A minibinder against a Porphyromonas resolvase HTH domain-containing protein

The binder covered a surface of the Porphyromonas resolvase HTH domain-containing protein formed by a pair of strands and the neighboring helices, where aromatic rings lay among lysines and arginines. All structures and all gains or losses in binding were computed, not measured.

Target sequence: MISHGRRGTHKRYLCKNCGSSFTGKRHISKEQIWDLYQSGLPQAKIAEALGVSPSTIKRRLQEVSVDFKTPILSDGVIHIDETYWGRNQGLIVALDDKSGCVLYREWISHESKVDYATSLKKIEEGGYKILAVVTDGGVGLDVALKHFPTQMCQYHFIAIVRRKLTLRPKLPASQELLALAMSVGKMSHITFCSQLKKWETKWDTFLKEKTINDENGKWQYTHKSLRSAHFSFRQYLPTLFTYEEHPDIQIPKTNNAIEGLFTALKSRLRAHNGMSQAHKKRFVDGFFRHRDIAQFTSKKEEGQ

Starting binder: MLTEDELDKIVEAAIEAFLRHGADSFSGRLIFDDNGLPVTADDILFNSTPVEIDGELWLEFDSDGETRYVRLSDVLKQ

Modelled complex:
Amino acid sequence: MISHGRRGTHKRYLCKNCGSSFTGKRHISKEQIWDLYQSGLPQAKIAEALGVSPSTIKRRLQEVSVDFKTPILSDGVIHIDETYWGRNQGLIVALDDKSGCVLYREWISHESKVDYATSLKKIEEGGYKILAVVTDGGVGLDVALKHFPTQMCQYHFIAIVRRKLTLRPKLPASQELLALAMSVGKMSHITFCSQLKKWETKWDTFLKEKTINDENGKWQYTHKSLRSAHFSFRQYLPTLFTYEEHPDIQIPKTNNAIEGLFTALKSRLRAHNGMSQAHKKRFVDGFFRHRDIAQFTSKKEEGQ
Amino acid sequence: MLTEDELDKIVEAAIEAFLRHGADSFSGRLIFDDNGLPVTADDILFNSTPVEIDGELWLEFDSDGETRYVRLSDVLKQ
């Protein structure tokens, strides 16, 4: 009778970004401790679950080294975006759409320029051919469009229009424009352009309505928010339907993959408030290391 | 005094300047008012009134309780 051991074949349970499972073996690795900590468990709960002291958990978390290389990929569609947490601290991240592997990440702050051009250059210098870029707009869209087929995230486009028009606009022109924006995922490029042109023709005179102050002669357009929302349509239209133009690449319409990554990261950071800056950087590095290991392991099992 | 048609043409020219540069318009570049402070596309396109000052066209807008100005030629150079 084995008095303390495991019997039979042992399977390592995979960490799938949000969960961790352990075999409950006789010895406890710092990787197991990191898996539990990354899942959001407080150090005291980890100590209790593993039957060790809290000081042991603290020491092991300080010892973790992040030393994992991204799998070699030859080409693909990337998602690139930025996220911030706390004051003046954030990341720019590039993610391969098909594999979910992180190809590039860099620390950024509100004071540092987000350098999408350098990020894209470094990805290609690593031997990865960028077939297309998915982004949520701004500087990333401008840089990517100069060099690659670029898809504006349709979900973010809708959010921009909603923010300008509100959730329940009262003006018929605003109601129609919002409804058109919310339909972008259900229309072809040609149909969307045709509907936008019809809206523009219908509301042209309304858009040009002006208010003037008789005392100072200042003219202002009466419907500023509607005009701003319409400008967003004109601004983003060249990149809203890039996936149609490149059917062989299978470009996604949205940036959901990287948004899910950022949501998971931020949730874990909130679970561990009060970390020093240096500890927070190691925590974030550990988050990406464990995610990369899980993605690589999952793909190997599927290939079997 | 600018007519409504002239005002519409000025604003449409500003919009077309923004759109002409495509994805790199204003997102990575700053336009500055007459005091050297940055302005937004909304300030220029939707919250401003063209005015003539000393033979030049400017865009006048209110921001944070202050009246601010940006030179139209700087907008159109984009």

Residues numbered up to 78 belong to the binder, and all higher numbers to the target. Each design was built on and compared with the reference, the best design up to that point.

1. Glu4Tyr + Gly22Gln + Asp43Ile. In the first helix, Glu4 lay against target Lys210 and Trp219, and Gly22 grazed Asp142; Asp43, in the second helix, had no lasting contact. Together, the replacements left predicted affinity about the same, and the reference stood. Tyr4 touched only Lys210, Gln22 reached Leu145, Ile43 stayed clear, and binder Pro50 met Trp219. These small exchanges may have canceled out.

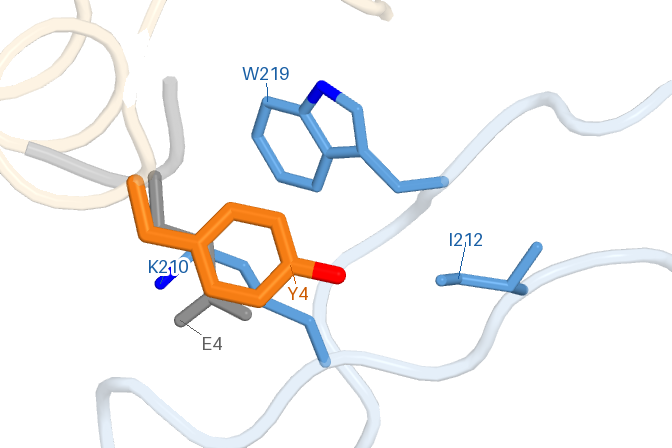
Glu4Tyr beside target Lys210, Ile212 and Trp219, with the old side chain gray, the new one orange and target residues blue. In every panel, a dashed line is a polar contact in that particular model; a bond that most other predictions lack is treated as absent in the text.

2. Asp8Glu + Val11Ile + Phe46Asn. In the first helix, Asp8 touched target Lys208, formed a salt bridge with Lys210 and hydrogen-bonded to Tyr221, on which Val11 rested. Phe46, in the second helix, covered Arg227, Ser228 and Phe231. For this binder, the combination was predicted to hinder binding greatly and was dropped. Glu8 kept the salt bridge but lost Lys208 and Tyr221, and Ile11 moved to Trp219. Asn46 hydrogen-bonded to Arg227 and the Lys224 backbone, while its own backbone bonded to that of Tyr221. Glutamate's extra carbon may have spoiled the fit at position 8, although the ring at 46 was lost too.

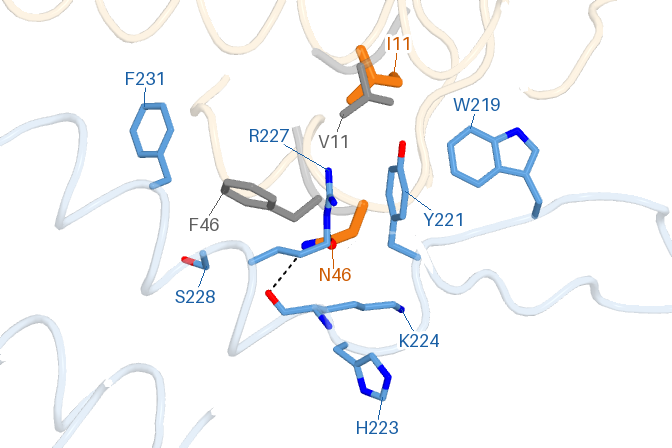
Phe46Asn and Val11Ile near target Trp219, Tyr221, Lys224, Arg227 and Phe231.

3. Glu12Arg + Glu16Ala + Asp24Glu. On the first helix, Glu12 formed a salt bridge with target Arg234, which Glu16 brushed; Asp24, in a loop, paired with Lys146. What this produced was far weaker predicted binding, and it was discarded. No reliable bound arrangement emerged. Removing two acids near Arg234 and adding a positive charge plausibly turned attraction into repulsion.

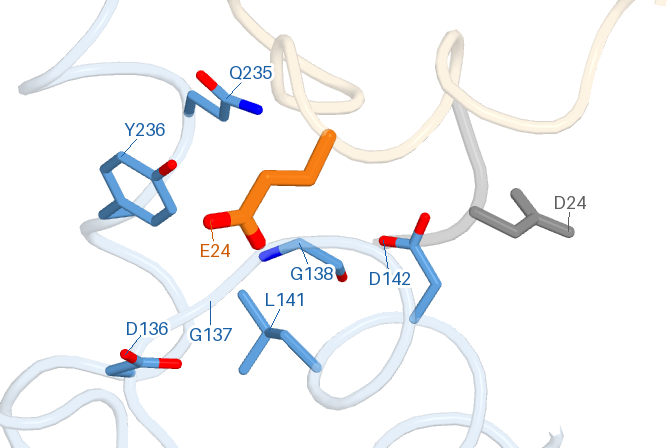
Asp24Glu, laid onto the reference's pose, near target Asp142, Gln235 and Tyr236.

4. Val11Ile + Phe46Asn + Thr49Gln. Val11 rested on target Tyr221, Phe46 covered Arg227, Ser228 and Phe231, and Thr49, in the first strand, hydrogen-bonded to the Trp219 backbone. With these introduced, predicted binding was tighter, and the design became the reference. Ile11 stayed on Tyr221, Asn46 made the same bonds as in design 2, and Gln49 lay against Lys218 and Trp219. Binder Leu45 shifted from Phe231 to Ser228. A small amide apparently suited the polar groups around position 46. Since design 2 shared two of these replacements, the contrast pointed to keeping Asp8, gaining Gln49, or both.

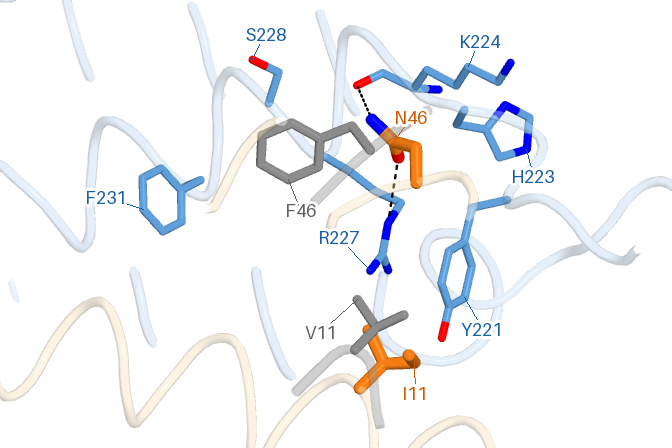
Phe46Asn and Val11Ile near target Tyr221, Lys224, Arg227, Ser228 and Phe231.

5. Asp8Ser + Glu16Arg + Asn47Val. Asp8 engaged target Lys208, Lys210 and Tyr221, Glu16 now paired with Arg234, and loop residue Asn47 skimmed Trp219 and Gln220. This variant's computed binding was far weaker than the reference's, so it was set aside. Its placement was too uncertain to read contacts from. Losing two salt-bridging acids and facing Arg234 with another arginine were likely causes.

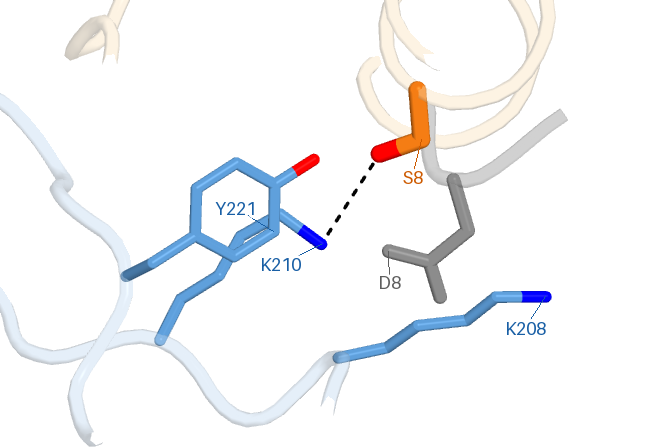
Asp8Ser beside target Lys208, Lys210 and Tyr221.

6. Asp8Gln + Ile11Asp + Asn46Glu. Asp8 paired with target Lys210, and all three residues met Tyr221; Asn46 also bonded to Lys224 and Arg227. These replacements in the binding region strongly disfavored predicted binding and were not kept. The binder found no dependable position. Gln8 lacked the charge for a salt bridge, Asp11 put a charge where a hydrophobic group had met a ring, and Glu46 could not donate a side-chain hydrogen bond. Any of these could have contributed.

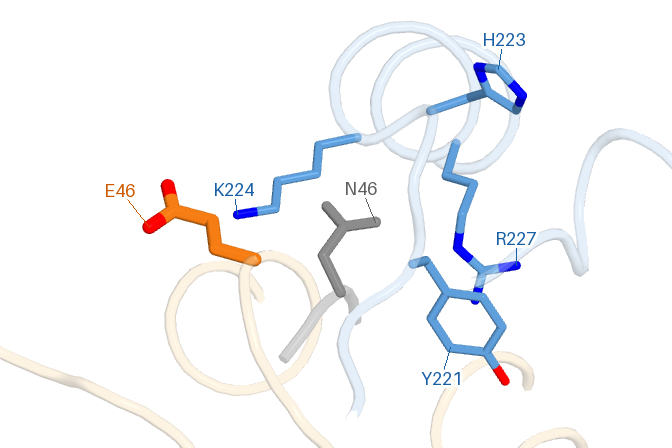
Asn46Glu, laid onto the reference's pose, near target Tyr221, Lys224 and Arg227.

7. Phe26Tyr + Gly28Phe + Leu45Lys. Loop residues Phe26 and Gly28 had no persistent target contact, while Leu45, in the second helix, touched Ser228 and bonded through its backbone to Arg227. The change sharply decreased predicted affinity and was rejected. No trustworthy complex was obtained. Lys45 may have been repelled by Arg227, or a bulky ring in place of glycine may have distorted the loop.

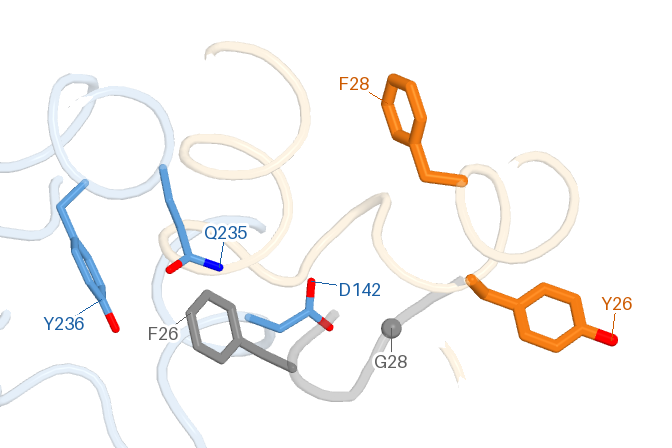
Phe26Tyr and Gly28Phe, laid onto the reference's pose, near target Asp142, Gln235 and Tyr236.

8. Leu7Phe + Ile15Leu + Ala23Glu. Along the first helix, Leu7 lay against target Lys210 and Trp219, Ile15 rested on Phe231, and Ala23 grazed Asp142. For this binder, the set was roughly neutral in predicted binding, and the reference stayed. Phe7 added Tyr221 to its partners, Leu15 kept Phe231, and Glu23 made no lasting contact. Binder Leu45 regained Phe231, and Gln49 bonded to the Trp219 backbone. The hydrophobic swaps seemed tolerated, but the extra contacts brought no clear gain.

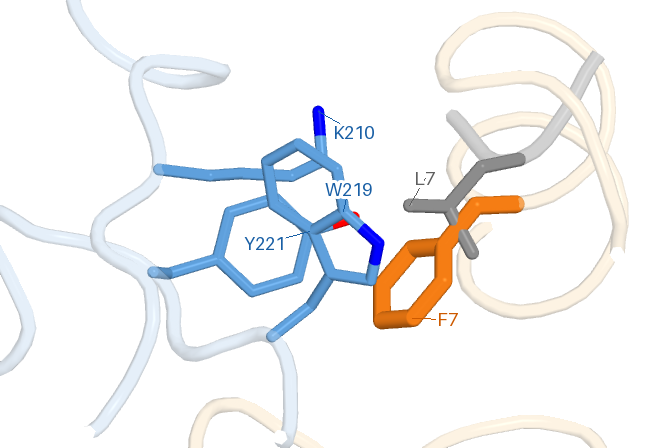
Leu7Phe beside target Lys210, Trp219 and Tyr221.

9. Glu4Asp + Leu7Trp + Asn46Lys. Glu4 brushed target Lys210 and Trp219, Leu7 pressed against both, and Asn46 bonded to Tyr221, Lys224 and Arg227. The result was weaker predicted binding, and the design was dropped. Asp4 only skimmed Lys210, and Trp7 reached Tyr221 as Phe7 had. Lys46 touched Lys224 but made none of asparagine's hydrogen bonds. The Glu16 salt bridge and Leu45's bond to Arg227 also disappeared. A long, positive side chain probably fitted poorly beside Lys224 and Arg227.

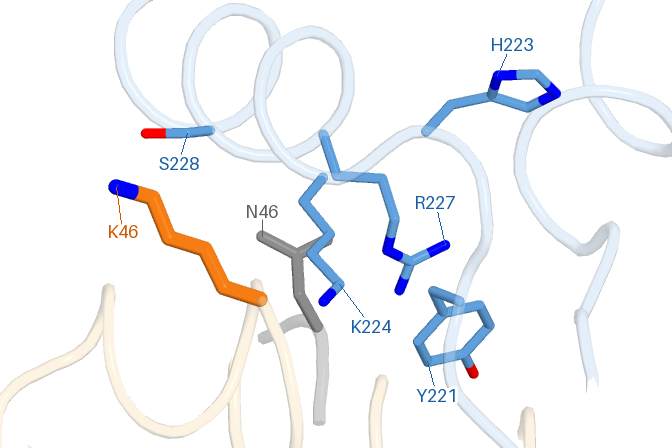
Asn46Lys near target Tyr221, Lys224, Arg227 and Ser228.

10. Asp8Met + Asn46Asp + Gln49Met. Asp8 held target Lys208, Lys210 and Tyr221, Asn46 bonded to Tyr221, Lys224 and Arg227, and Gln49 lay along Lys218 and Trp219. With these introduced, modelled binding was much looser, and none was retained. The binder could not be placed reliably. Methionine could not reproduce Asp8's polar bonds, and Asp46 kept asparagine's size without its donor group, so either might have been responsible.

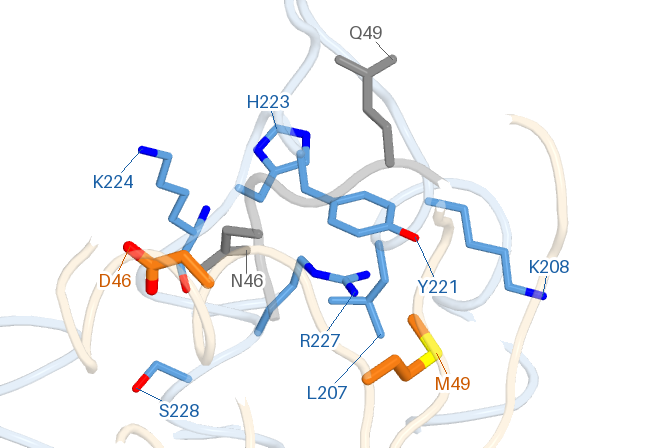
Asn46Asp and Gln49Met near target Lys208, Tyr221, Lys224 and Arg227.

11. Leu19Met + Ala41Leu + Leu45Gln. Leu19, in the first helix, touched target Phe231, Arg234 and Gln235; in the second, Ala41 touched Phe231 and Leu45 met Arg227 and Ser228. This variant was predicted to bind far more weakly than the reference and was discarded. Met19 and Leu41 both lost Phe231, and Gln45 kept only the backbone bond to Arg227. The Glu12 salt bridge broke, and new contacts with Lys210 and Trp219 did not compensate. Uncovering Phe231 was a likely cost.

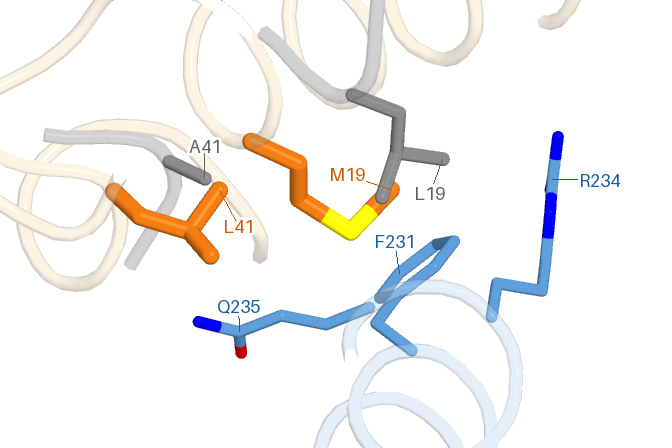
Leu19Met and Ala41Leu beside target Phe231, Arg234 and Gln235.

12. Glu4Pro + Asp8Glu + Glu16Thr. Glu4 brushed target Lys210 and Trp219, Asp8 engaged Lys208, Lys210 and Tyr221, and Glu16 paired with Arg234. These first-helix replacements strongly disfavored computed binding and were not adopted. The binder shifted, Pro4 and Thr16 made no lasting contact, and Glu12 also let go of Arg234. As in design 2, Glu8 held only Lys210, suggesting that charge alone was not enough there.

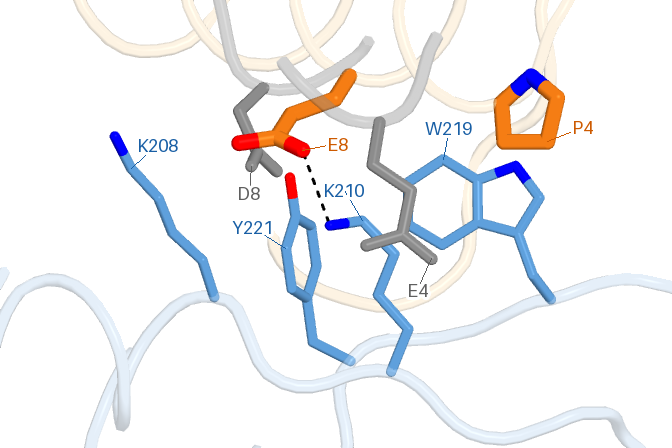
Asp8Glu and Glu4Pro near target Lys208, Lys210, Trp219 and Tyr221.

13. Glu4Tyr + Leu7Gln + Asp24Ser. Glu4 lightly touched target Lys210 and Trp219, Leu7 rested on both, and Asp24 no longer had a steady partner. The change increased predicted affinity, and the design became the reference. Tyr4 lay against Lys210 and Trp219, Gln7 both touched and hydrogen-bonded to Trp219, and Ser24 stayed free. Binder Ile11 gained Trp219 and Leu45 gained Phe231, although Asn46 lost its backbone bond to Tyr221. Fuller enclosure of Trp219 may explain the gain, but Tyr4 had brought no improvement in design 1's combination.

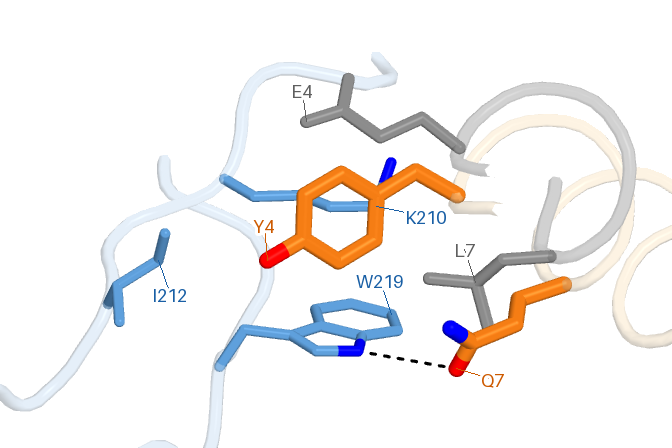
Glu4Tyr and Leu7Gln beside target Lys210, Ile212 and Trp219.

14. Gln7Lys + Phe18Tyr + Ser27Pro. Gln7 hydrogen-bonded to target Trp219, Phe18 in the first helix grazed Phe231, and loop residue Ser27 touched Asp142. For this binder, the set made little predicted difference, and the reference stood. Lys7 lay on Trp219 without the hydrogen bond, Tyr18 settled on Phe231, Pro27 left Asp142, and Ile11 lost Trp219. Better cover of Phe231 may have offset those losses.

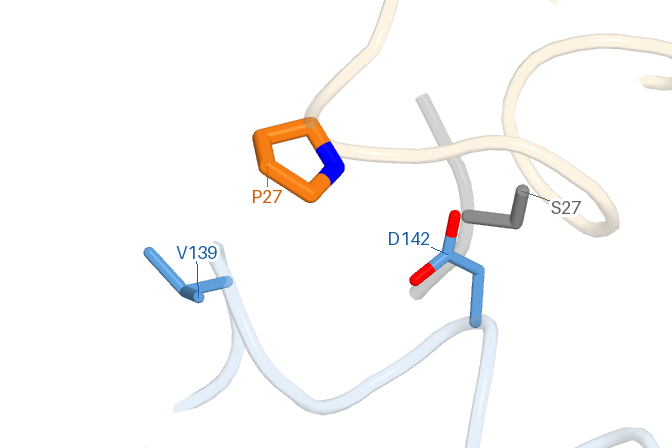
Ser27Pro near target Val139 and Asp142, with the old binder laid onto the new pose.

Design 13 was the best overall, carrying Glu4Tyr + Leu7Gln + Val11Ile + Asp24Ser + Phe46Asn + Thr49Gln. Its interface was modelled with confidence, and its predicted binding was far better than the starting binder's.

Final binder: MLTYDEQDKIIEAAIEAFLRHGASSFSGRLIFDDNGLPVTADDILNNSQPVEIDGELWLEFDSDGETRYVRLSDVLKQ

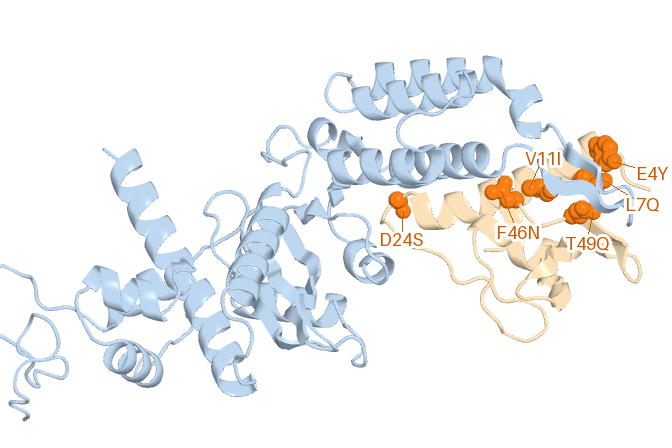
The final complex, with the target pale blue, the binder pale orange and side chains that differ from the start as orange spheres.

No replacement was tested alone, so these preferences are inferences. The predictions favored acids facing the target's basic residues: Asp8 at Lys210 and Tyr221, Glu12 at Arg234 and Glu60 at Lys218. They favored hydrophobic cover of Tyr221 by Ile11, and of Phe231 by Ile15, Leu19, a small Ala41 and Leu45. Target Trp219 suited a mix of packing and hydrogen bonding from Tyr4, Gln7 and Gln49, with position 7 fairly tolerant. Beside Lys224 and Arg227, a small neutral amide at 46 did best.

The predictions disfavored every design that replaced Asp8, even with glutamate. They also argued against a charge at 11 or 46, arginine at 12 or 16, a polar residue at 45, and combinations that uncovered target Phe231.